# Variants of a minibinder against a cupin domain-containing protein

The target is a cupin domain-containing protein.

Target sequence: MSDATGVHATLADFDETGLALDEAIWREAEWGEMRVGYETYLQDFDDAPLLKGLPNDRCQCPHWGYLLSGRMTVLYADHEEVVEAGEIYYMAPDHTIEIDAGTVLIEFSPKDEFRKTAEVGERNLAELEDKQRETER

Starting binder sequence: NNFENRSTVENHAMLIVDVANAIKKIFAKQKAIGSDIDFDDEKDLLEELLDQYEEIVSAGKYDEETVKRITDLADKFIALYKTVQDKVKAQ

Modelled complex:
């Protein structure tokens, strides 16, 4: 039965999901209509290569979140915003991100819009991995 | 203030655990596929850094010195992860 109810959780309750990246550990759950994420960045991360093919080659999914540690730069067509540890953020559509190693964040995104970006990212990652296999010889 | 310091210490402790586990997963994966990459120096350093981590968390302090120590330690774990990844990618 899927009657409306609340939920609360610790980070141990989240499953590692999403793309397999050297740069990040993504944990996520779907709560209502939102993707709820806990993300740990082990290396500097730039999502722009993964967004090729989206409108403007940028993510159209809005995000709301909180940086627990570290630093993130959100890049729009004509300006940048820097988010530091301890700040709550709203990330508008049409962005890319650069995240410093050592960043930990929680993030809320509309699940259907998030999936659209994630599917493009999965496709682009698979293409990058294919190119790497072609050059390893 | 202890409130902000506690948040910083706890967030860096979570980060350290994630990085340490990621390093251990790489060691296990490389052994499983029969890789001959030598990780002896990295394994020794990981053990030393984990000893320092345990010392910090077992003391249970949230003063400014502890904030600096765990923040510096997290940077060392991140650098070790990069070293380990670079060795794998060089193959």
């Amino acid at each position: 039965m899927s009657d409306a109810t609340g939920v609360h959780a610790t980070l141990a309750d989240f499953d590692e999901t999403g793309l397999a990246l050297d740069e990040a550990i993504w944990r996520e759950a779907e709560w209502g209509e939102m993707r709820v994420g806990y993300e740990t960045y082990l290396q500097d991360f730039d999502d722009a290569p993964l967004l090729k093919g989206l409108p403007n080659d940028r993510c159209q999914c809005p995000h709301w979140g909180y940086l627990l540690s570290g630093r993130m730069t959100v890049l729009y067509a004509d300006h940048e915003e820097v988010v530091e540890a301890g700040e709550i953020y709203y990330m508008a559509p049409d962005h890319t991100i650069e995240i410093d190693a050592g960043t930990v964040l929680i993030e809320f995104s509309p699940k259907d819009e998030f999936r659209k970006t994630a599917e493009v990212g999965e496709r682009n990652l698979a293409e990058l991995e294919d190119k790497q296999r072609e050059t390893e010889r | 203030n202890n409130f902000e310091n506690r948040s910083t210490v706890e967030n860096h402790a979570m980060l350290i655990v994630d990085v340490a586990n990621a390093i251990k997963k790489i060691f296990a994966k490389q052994k499983a596929i029969g890789s001959d990459i030598d990780f002896d120096d990295e394994k020794d350093l990981l053990e030393e850094l984990l000893d320092q981590y345990e010392e910090i968390v077992s003391a249970g302090k949230y003063d400014e010195e502890t904030v600096k120590r765990i923040t510096d330690l997290a940077d060392k774990f991140i650098a070790l992860y990069k070293t380990v990844q670079d060795k794998v990618k060089a193959q």

All structures and binding outcomes described here are computed predictions, not measurements.

Step 1. Asn11Asp, in binder helix 1, is predicted to weaken binding relative to the starting design, which serves as the baseline. Asn11 rests against target Leu68 and hydrogen-bonds to its backbone. Aspartate keeps the packing but bonds to target Tyr38 instead. A charge may be poorly tolerated beside the nonpolar leucine.

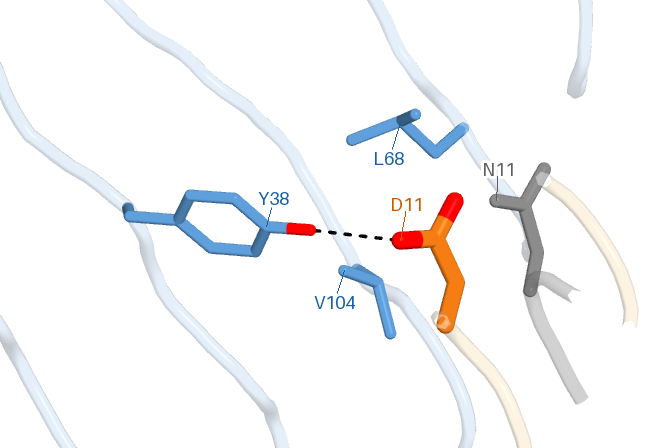
Asn11Asp, with the old side chain in gray, the new one in orange, and target Tyr38, Leu68 and Val104 in blue. Dashes in these pictures mark polar contacts in a single prediction; the text counts only contacts that most of the models share.

Step 2. Lys25Met/Lys89Glu greatly reduces predicted binding. Lys25 in helix 1 and Lys89 in helix 3 form salt bridges with target Glu16 and Asp22, respectively, and neither new residue holds a steady contact. Lost charge pairing is a likely cause, although the two effects cannot be separated.

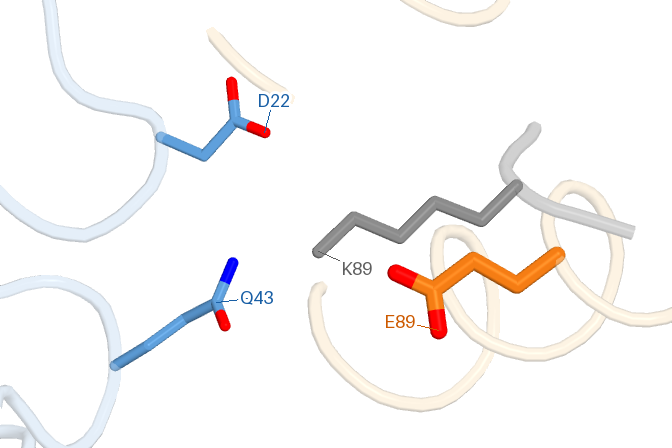
Lys89Glu with target Asp22 and Gln43.

Step 3. The Lys25Glu/Ile78Glu variant is predicted to bind far more weakly. It cannot be placed reliably on the target, so its contacts are unknown. One new carboxylate replaces the partner of target Glu16, and the other replaces a helix 3 side chain lying against target Ala101. Charge repulsion and lost nonpolar packing could both contribute.

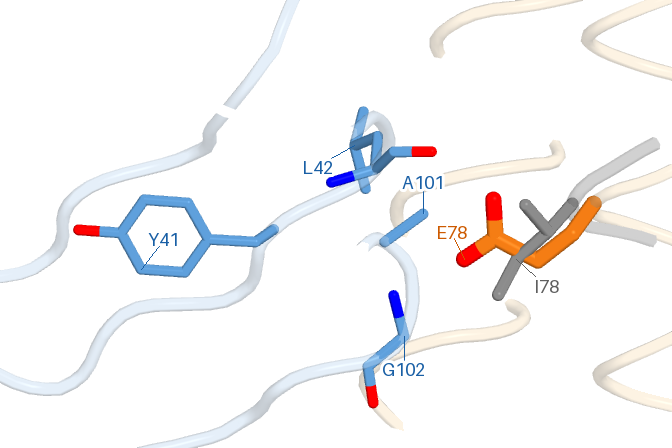
Ile78Glu with target Tyr41, Leu42, Ala101 and Gly102.

Step 4. Asp18Thr is predicted to diminish binding sharply. From helix 1, Asp18 forms a salt bridge with target Arg27, hydrogen-bonds to target Thr40 and packs against target Ile25 and Thr40. The neutral threonine retains only the Thr40 packing, which suggests that the polar bonds of the carboxylate are central to this site.

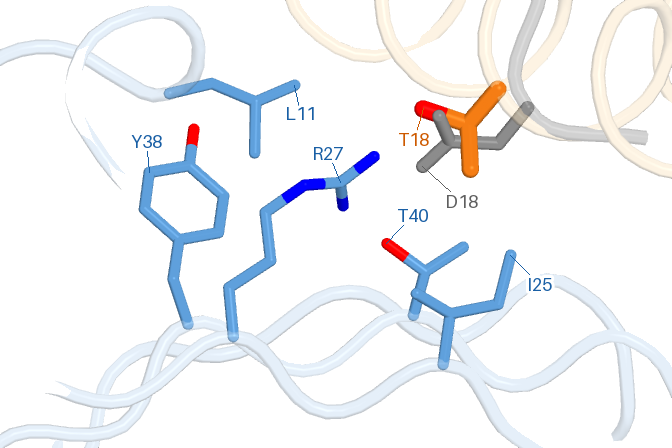
Asp18Thr with target Ile25, Arg27 and Thr40.

Step 5. With Asp18Thr/Asp41Glu, predicted binding is again greatly reduced. Thr18 touches only target Thr40, while binder position 41, in helix 2, has no stable contact with either acid in place. Binder Ile78 gains a contact with target Gly102, but the threonine replacement appears sufficient to explain the loss, given step 4.

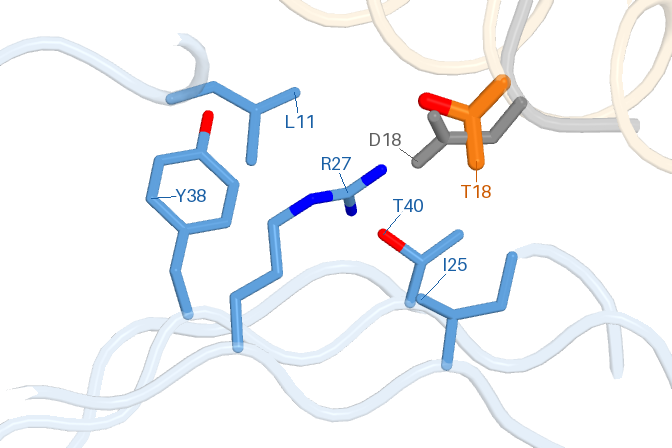
Asp18Thr in the double replacement, with target Ile25, Arg27 and Thr40.

Step 6. Asp18Trp is predicted to weaken binding severely, and no dependable bound arrangement emerges. Tryptophan cannot form the salt bridge with target Arg27, and its large ring may not fit beside target Ile25 and Thr40. The starting design remains the baseline.

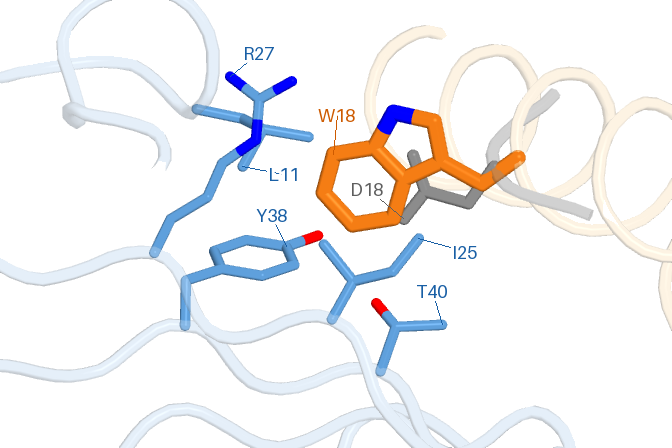
Asp18Trp with target Ile25, Arg27 and Thr40.

Step 7. Met14Asn, in helix 1, is predicted to strengthen binding and enters the baseline. Methionine lies against target Leu11 and Tyr38, whereas the shorter, polar asparagine touches only the leucine. Elsewhere, binder Ile78 adds packing against target Gly102. A smaller residue might let the helices settle differently, but that contact also appears in steps 1 and 5, so it does not explain the gain by itself.

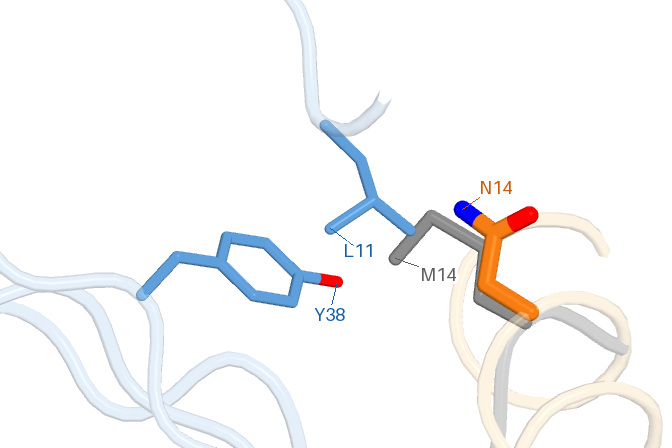
Met14Asn with target Leu11 and Tyr38.

Step 8. Ala22Arg leaves predicted binding essentially unchanged and is not kept. The helix 1 alanine only grazes target Leu42. Arginine reaches further, hydrogen-bonding to the backbone of target Leu21 and Ala24 and lying against target Ile25 and Leu42, while binder Ile78 loses target Gly102. The cost of ordering and partly desolvating a long, charged side chain may cancel the added contacts.

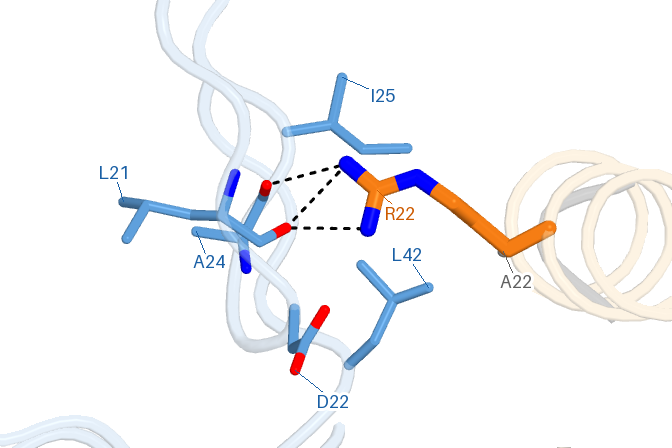
Ala22Arg with target Leu21, Ala24, Ile25 and Leu42.

Step 9. The Asn11Trp variant is predicted to bind more weakly. In the current baseline, Asn11 simply rests against target Leu68. Tryptophan keeps this contact and adds a hydrogen bond to the leucine backbone, but the salt bridge between binder Lys89 and target Asp22 disappears. Accommodating the bulky ring may shift the binder.

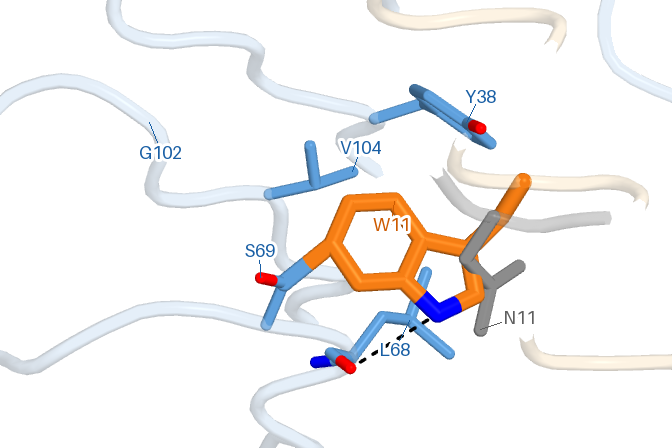
Asn11Trp with target Tyr38, Leu68, Ser69 and Val104.

Step 10. Val19Met/Tyr81Ile is predicted to diminish binding. Val19 in helix 1 and Tyr81 in helix 3 both sit against target Leu42, and the tyrosine also contacts target Gln43 and hydrogen-bonds to the backbone of target Asp22. Both new residues merely brush Leu42. Binder Gln85 trades target Asp22 for Gln43, and binder Ala22 and Ile78 gain packing against target Leu42 and Ala101, respectively. These adjustments apparently fail to compensate, and neither replacement can be singled out.

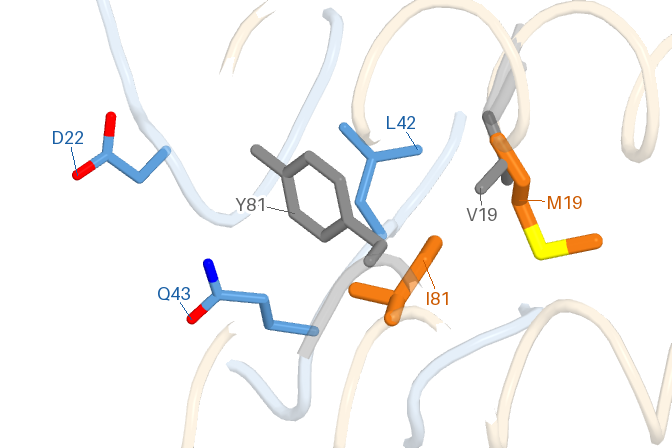
Val19Met/Tyr81Ile with target Asp22, Leu42 and Gln43.

Step 11. Tyr81Ser reduces predicted binding by a wide margin. The small serine keeps none of the tyrosine's contacts, and binder Gln85 and Lys89 both lose their hold on target Asp22. The tyrosine therefore seems to support the placement of this whole stretch of helix 3.

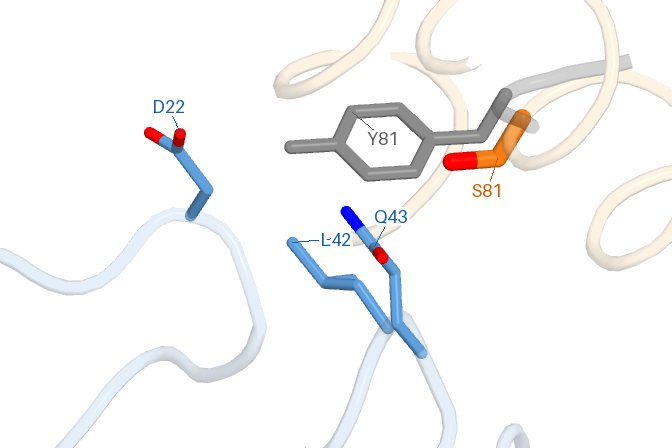
Tyr81Ser with target Asp22, Leu42 and Gln43.

Step 12. With Ala22Leu, the design is predicted to bind much more weakly. Alanine makes only glancing contact with target Leu42, and the variant's placement is too uncertain to assign contacts. Size alone is an unlikely cause, because arginine is tolerated here. The branched leucine may crowd a space that a slender, flexible chain can reach out of.

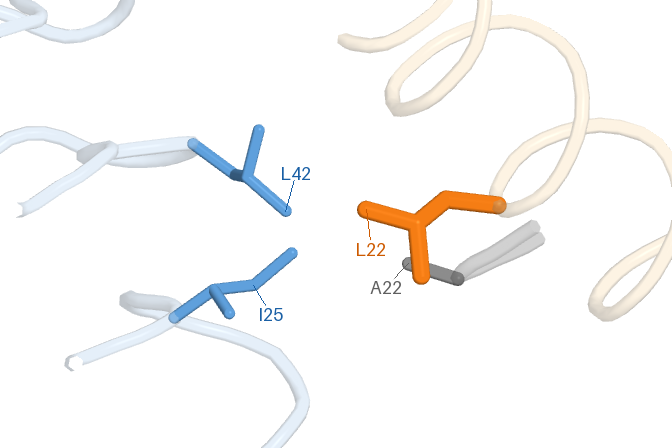
Ala22Leu with target Ile25 and Leu42.

Step 13. Asn11Thr is predicted to boost binding and joins Met14Asn in the baseline. Threonine preserves the contact with target Leu68 and adds one with target Val104, while binder His12 gains a hydrogen bond to target Ser69. A compact, uncharged side chain bearing a methyl group plausibly suits this nonpolar patch better than asparagine, aspartate or tryptophan does.

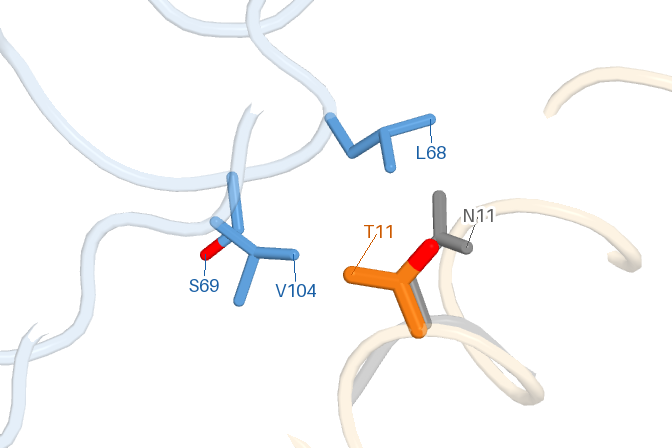
Asn11Thr with target Leu68, Ser69 and Val104.

Step 14. Tyr81Phe is predicted to weaken binding. The ring still lies against target Leu42 and Gln43, but without the hydroxyl the hydrogen bond to the target Asp22 backbone is gone. Binder Gln85 also stops packing against that aspartate. The loss is milder than with serine, suggesting that both ring and hydroxyl contribute.

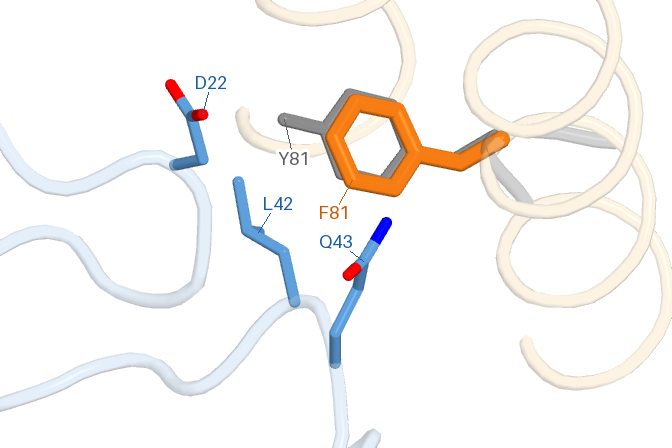
Tyr81Phe with target Asp22, Leu42 and Gln43.

Step 15. With Ser7Val/Ile26Thr, predicted binding is improved, and both helix 1 replacements are carried forward. Valine, though less polar than serine, likewise only skims target Leu68, and binder position 26 has no lasting target contact before or after. Binder Gln85 loses its packing against target Asp22. These contacts do not explain the gain, and neither replacement can be credited alone.

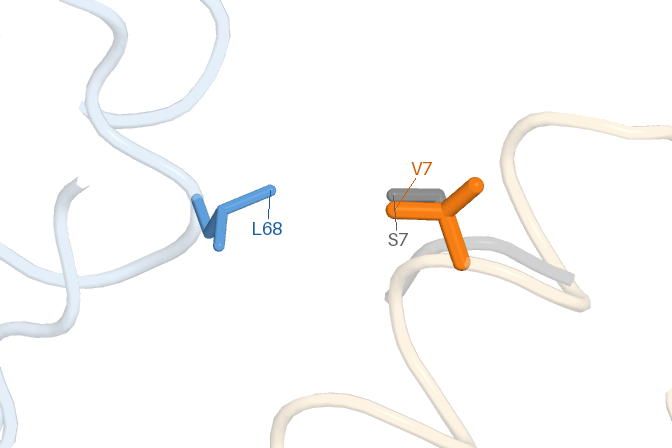
Ser7Val with target Leu68.

Step 16. Lys89Ala makes no appreciable difference to predicted binding, so the baseline stands. By now Lys89 has only a marginal contact with target Gln43 and no salt bridge to target Asp22. Alanine, which does not engage the target, thus appears to give up little.

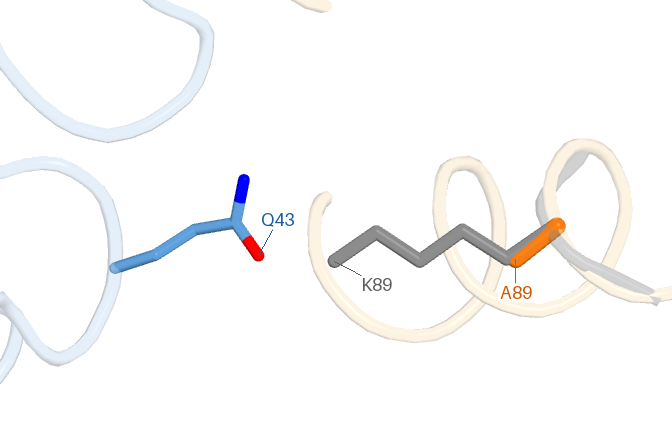
Lys89Ala with target Gln43.

Step 17. Leu15Gln, in helix 1, is predicted to diminish binding. Leucine covers target Gly102 and Val104, both in a strand. Glutamine keeps the valine contact but exchanges packing against the glycine for a hydrogen bond to its backbone. That bond probably does not repay the cost of removing an amide from water.

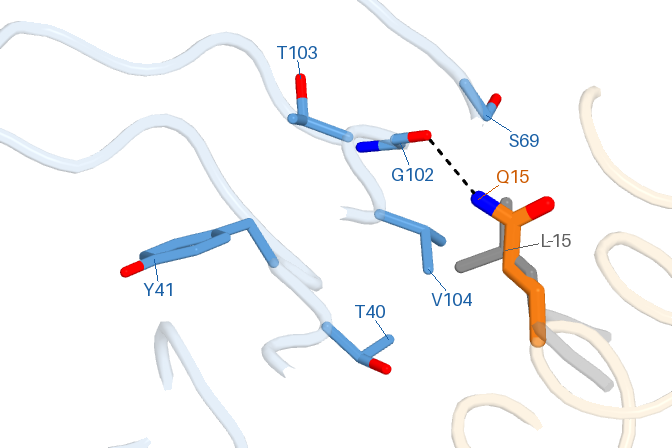
Leu15Gln with target Gly102, Thr103 and Val104.

Step 18. The Asp18Phe/Tyr81Phe variant is predicted to bind far more weakly. Phe18 spreads across target Leu11, Ile25, Arg27 and Thr40 but forms neither the salt bridge nor the hydrogen bond of aspartate. Phe81 again lacks the bond to target Asp22. Tyr81Phe alone costs less on the previous baseline, which suggests that broader packing at binder position 18 cannot substitute for its polar bonds.

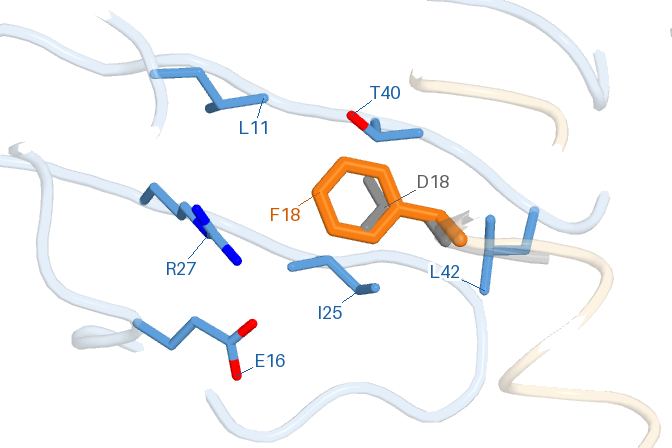
Asp18Phe with target Leu11, Ile25, Arg27 and Thr40.

Step 19. Ile78His greatly reduces predicted binding. Isoleucine nestles against target Leu42, Ala101 and Gly102. Histidine gives up the alanine contact, keeps the others and hydrogen-bonds to the Leu42 backbone. Its flat, polar ring seems a poorer match for this surface than a branched aliphatic chain.

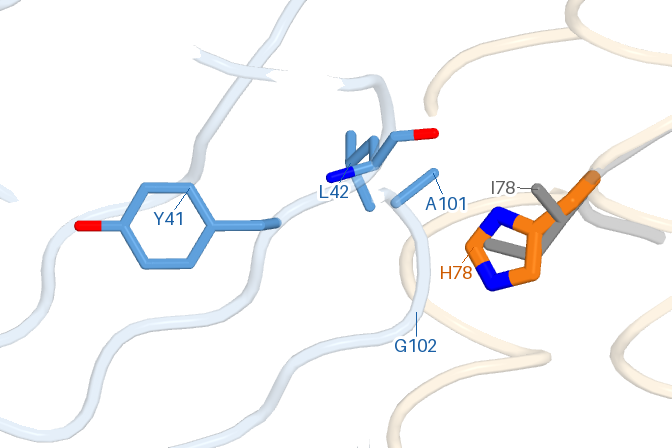
Ile78His with target Tyr41, Leu42, Ala101 and Gly102.

The best design is the baseline reached in step 15, Ser7Val/Asn11Thr/Met14Asn/Ile26Thr. It is predicted to bind far more tightly than the starting design, and its interface is modelled with confidence.

Final binder sequence: NNFENRVTVETHANLIVDVANAIKKTFAKQKAIGSDIDFDDEKDLLEELLDQYEEIVSAGKYDEETVKRITDLADKFIALYKTVQDKVKAQ

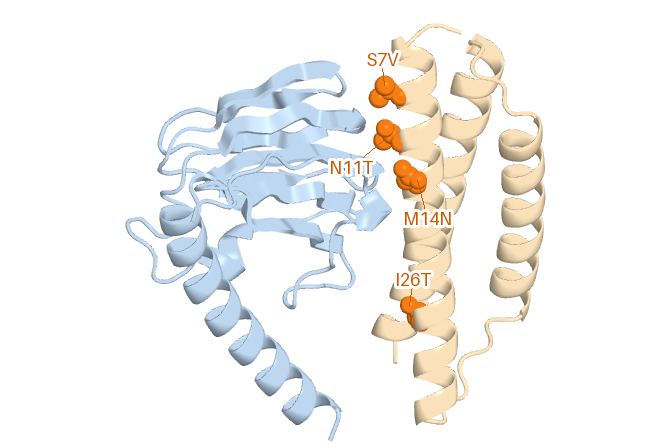
The final complex, with the target in pale blue, the binder in pale orange and the side chains that differ from the start as orange spheres.

The predictions favor an interface carried by binder positions 11, 14, 15 and 18 in helix 1 and positions 78 and 81 in helix 3. Aspartate is preferred at 18, where it bonds to target Arg27 and Thr40. Tyrosine is preferred at 81, offering a ring to target Leu42 and Gln43 and a hydroxyl to the target Asp22 backbone. Aliphatic side chains, leucine at 15 and isoleucine at 78, suit the surface around target Ala101, Gly102 and Val104. Position 11 does best with a small, neutral threonine against target Leu68 and Val104, and position 14 does better with asparagine than with methionine beside target Leu11. Binder Val7 and Thr26 are favored as a pair, for reasons that remain unclear.

The predictions disfavor removing the carboxylate at binder position 18 or the ring or hydroxyl at 81, placing polar residues at 15 or 78, and introducing aspartate or tryptophan at 11 or leucine at 22. Keeping binder Lys25 is the cautious choice, although it is replaced only alongside other residues. An added hydrogen bond to the target backbone is not enough to improve predicted binding at binder positions 11, 15, 22 or 78, where the shape and polarity of the side chain appear to matter more.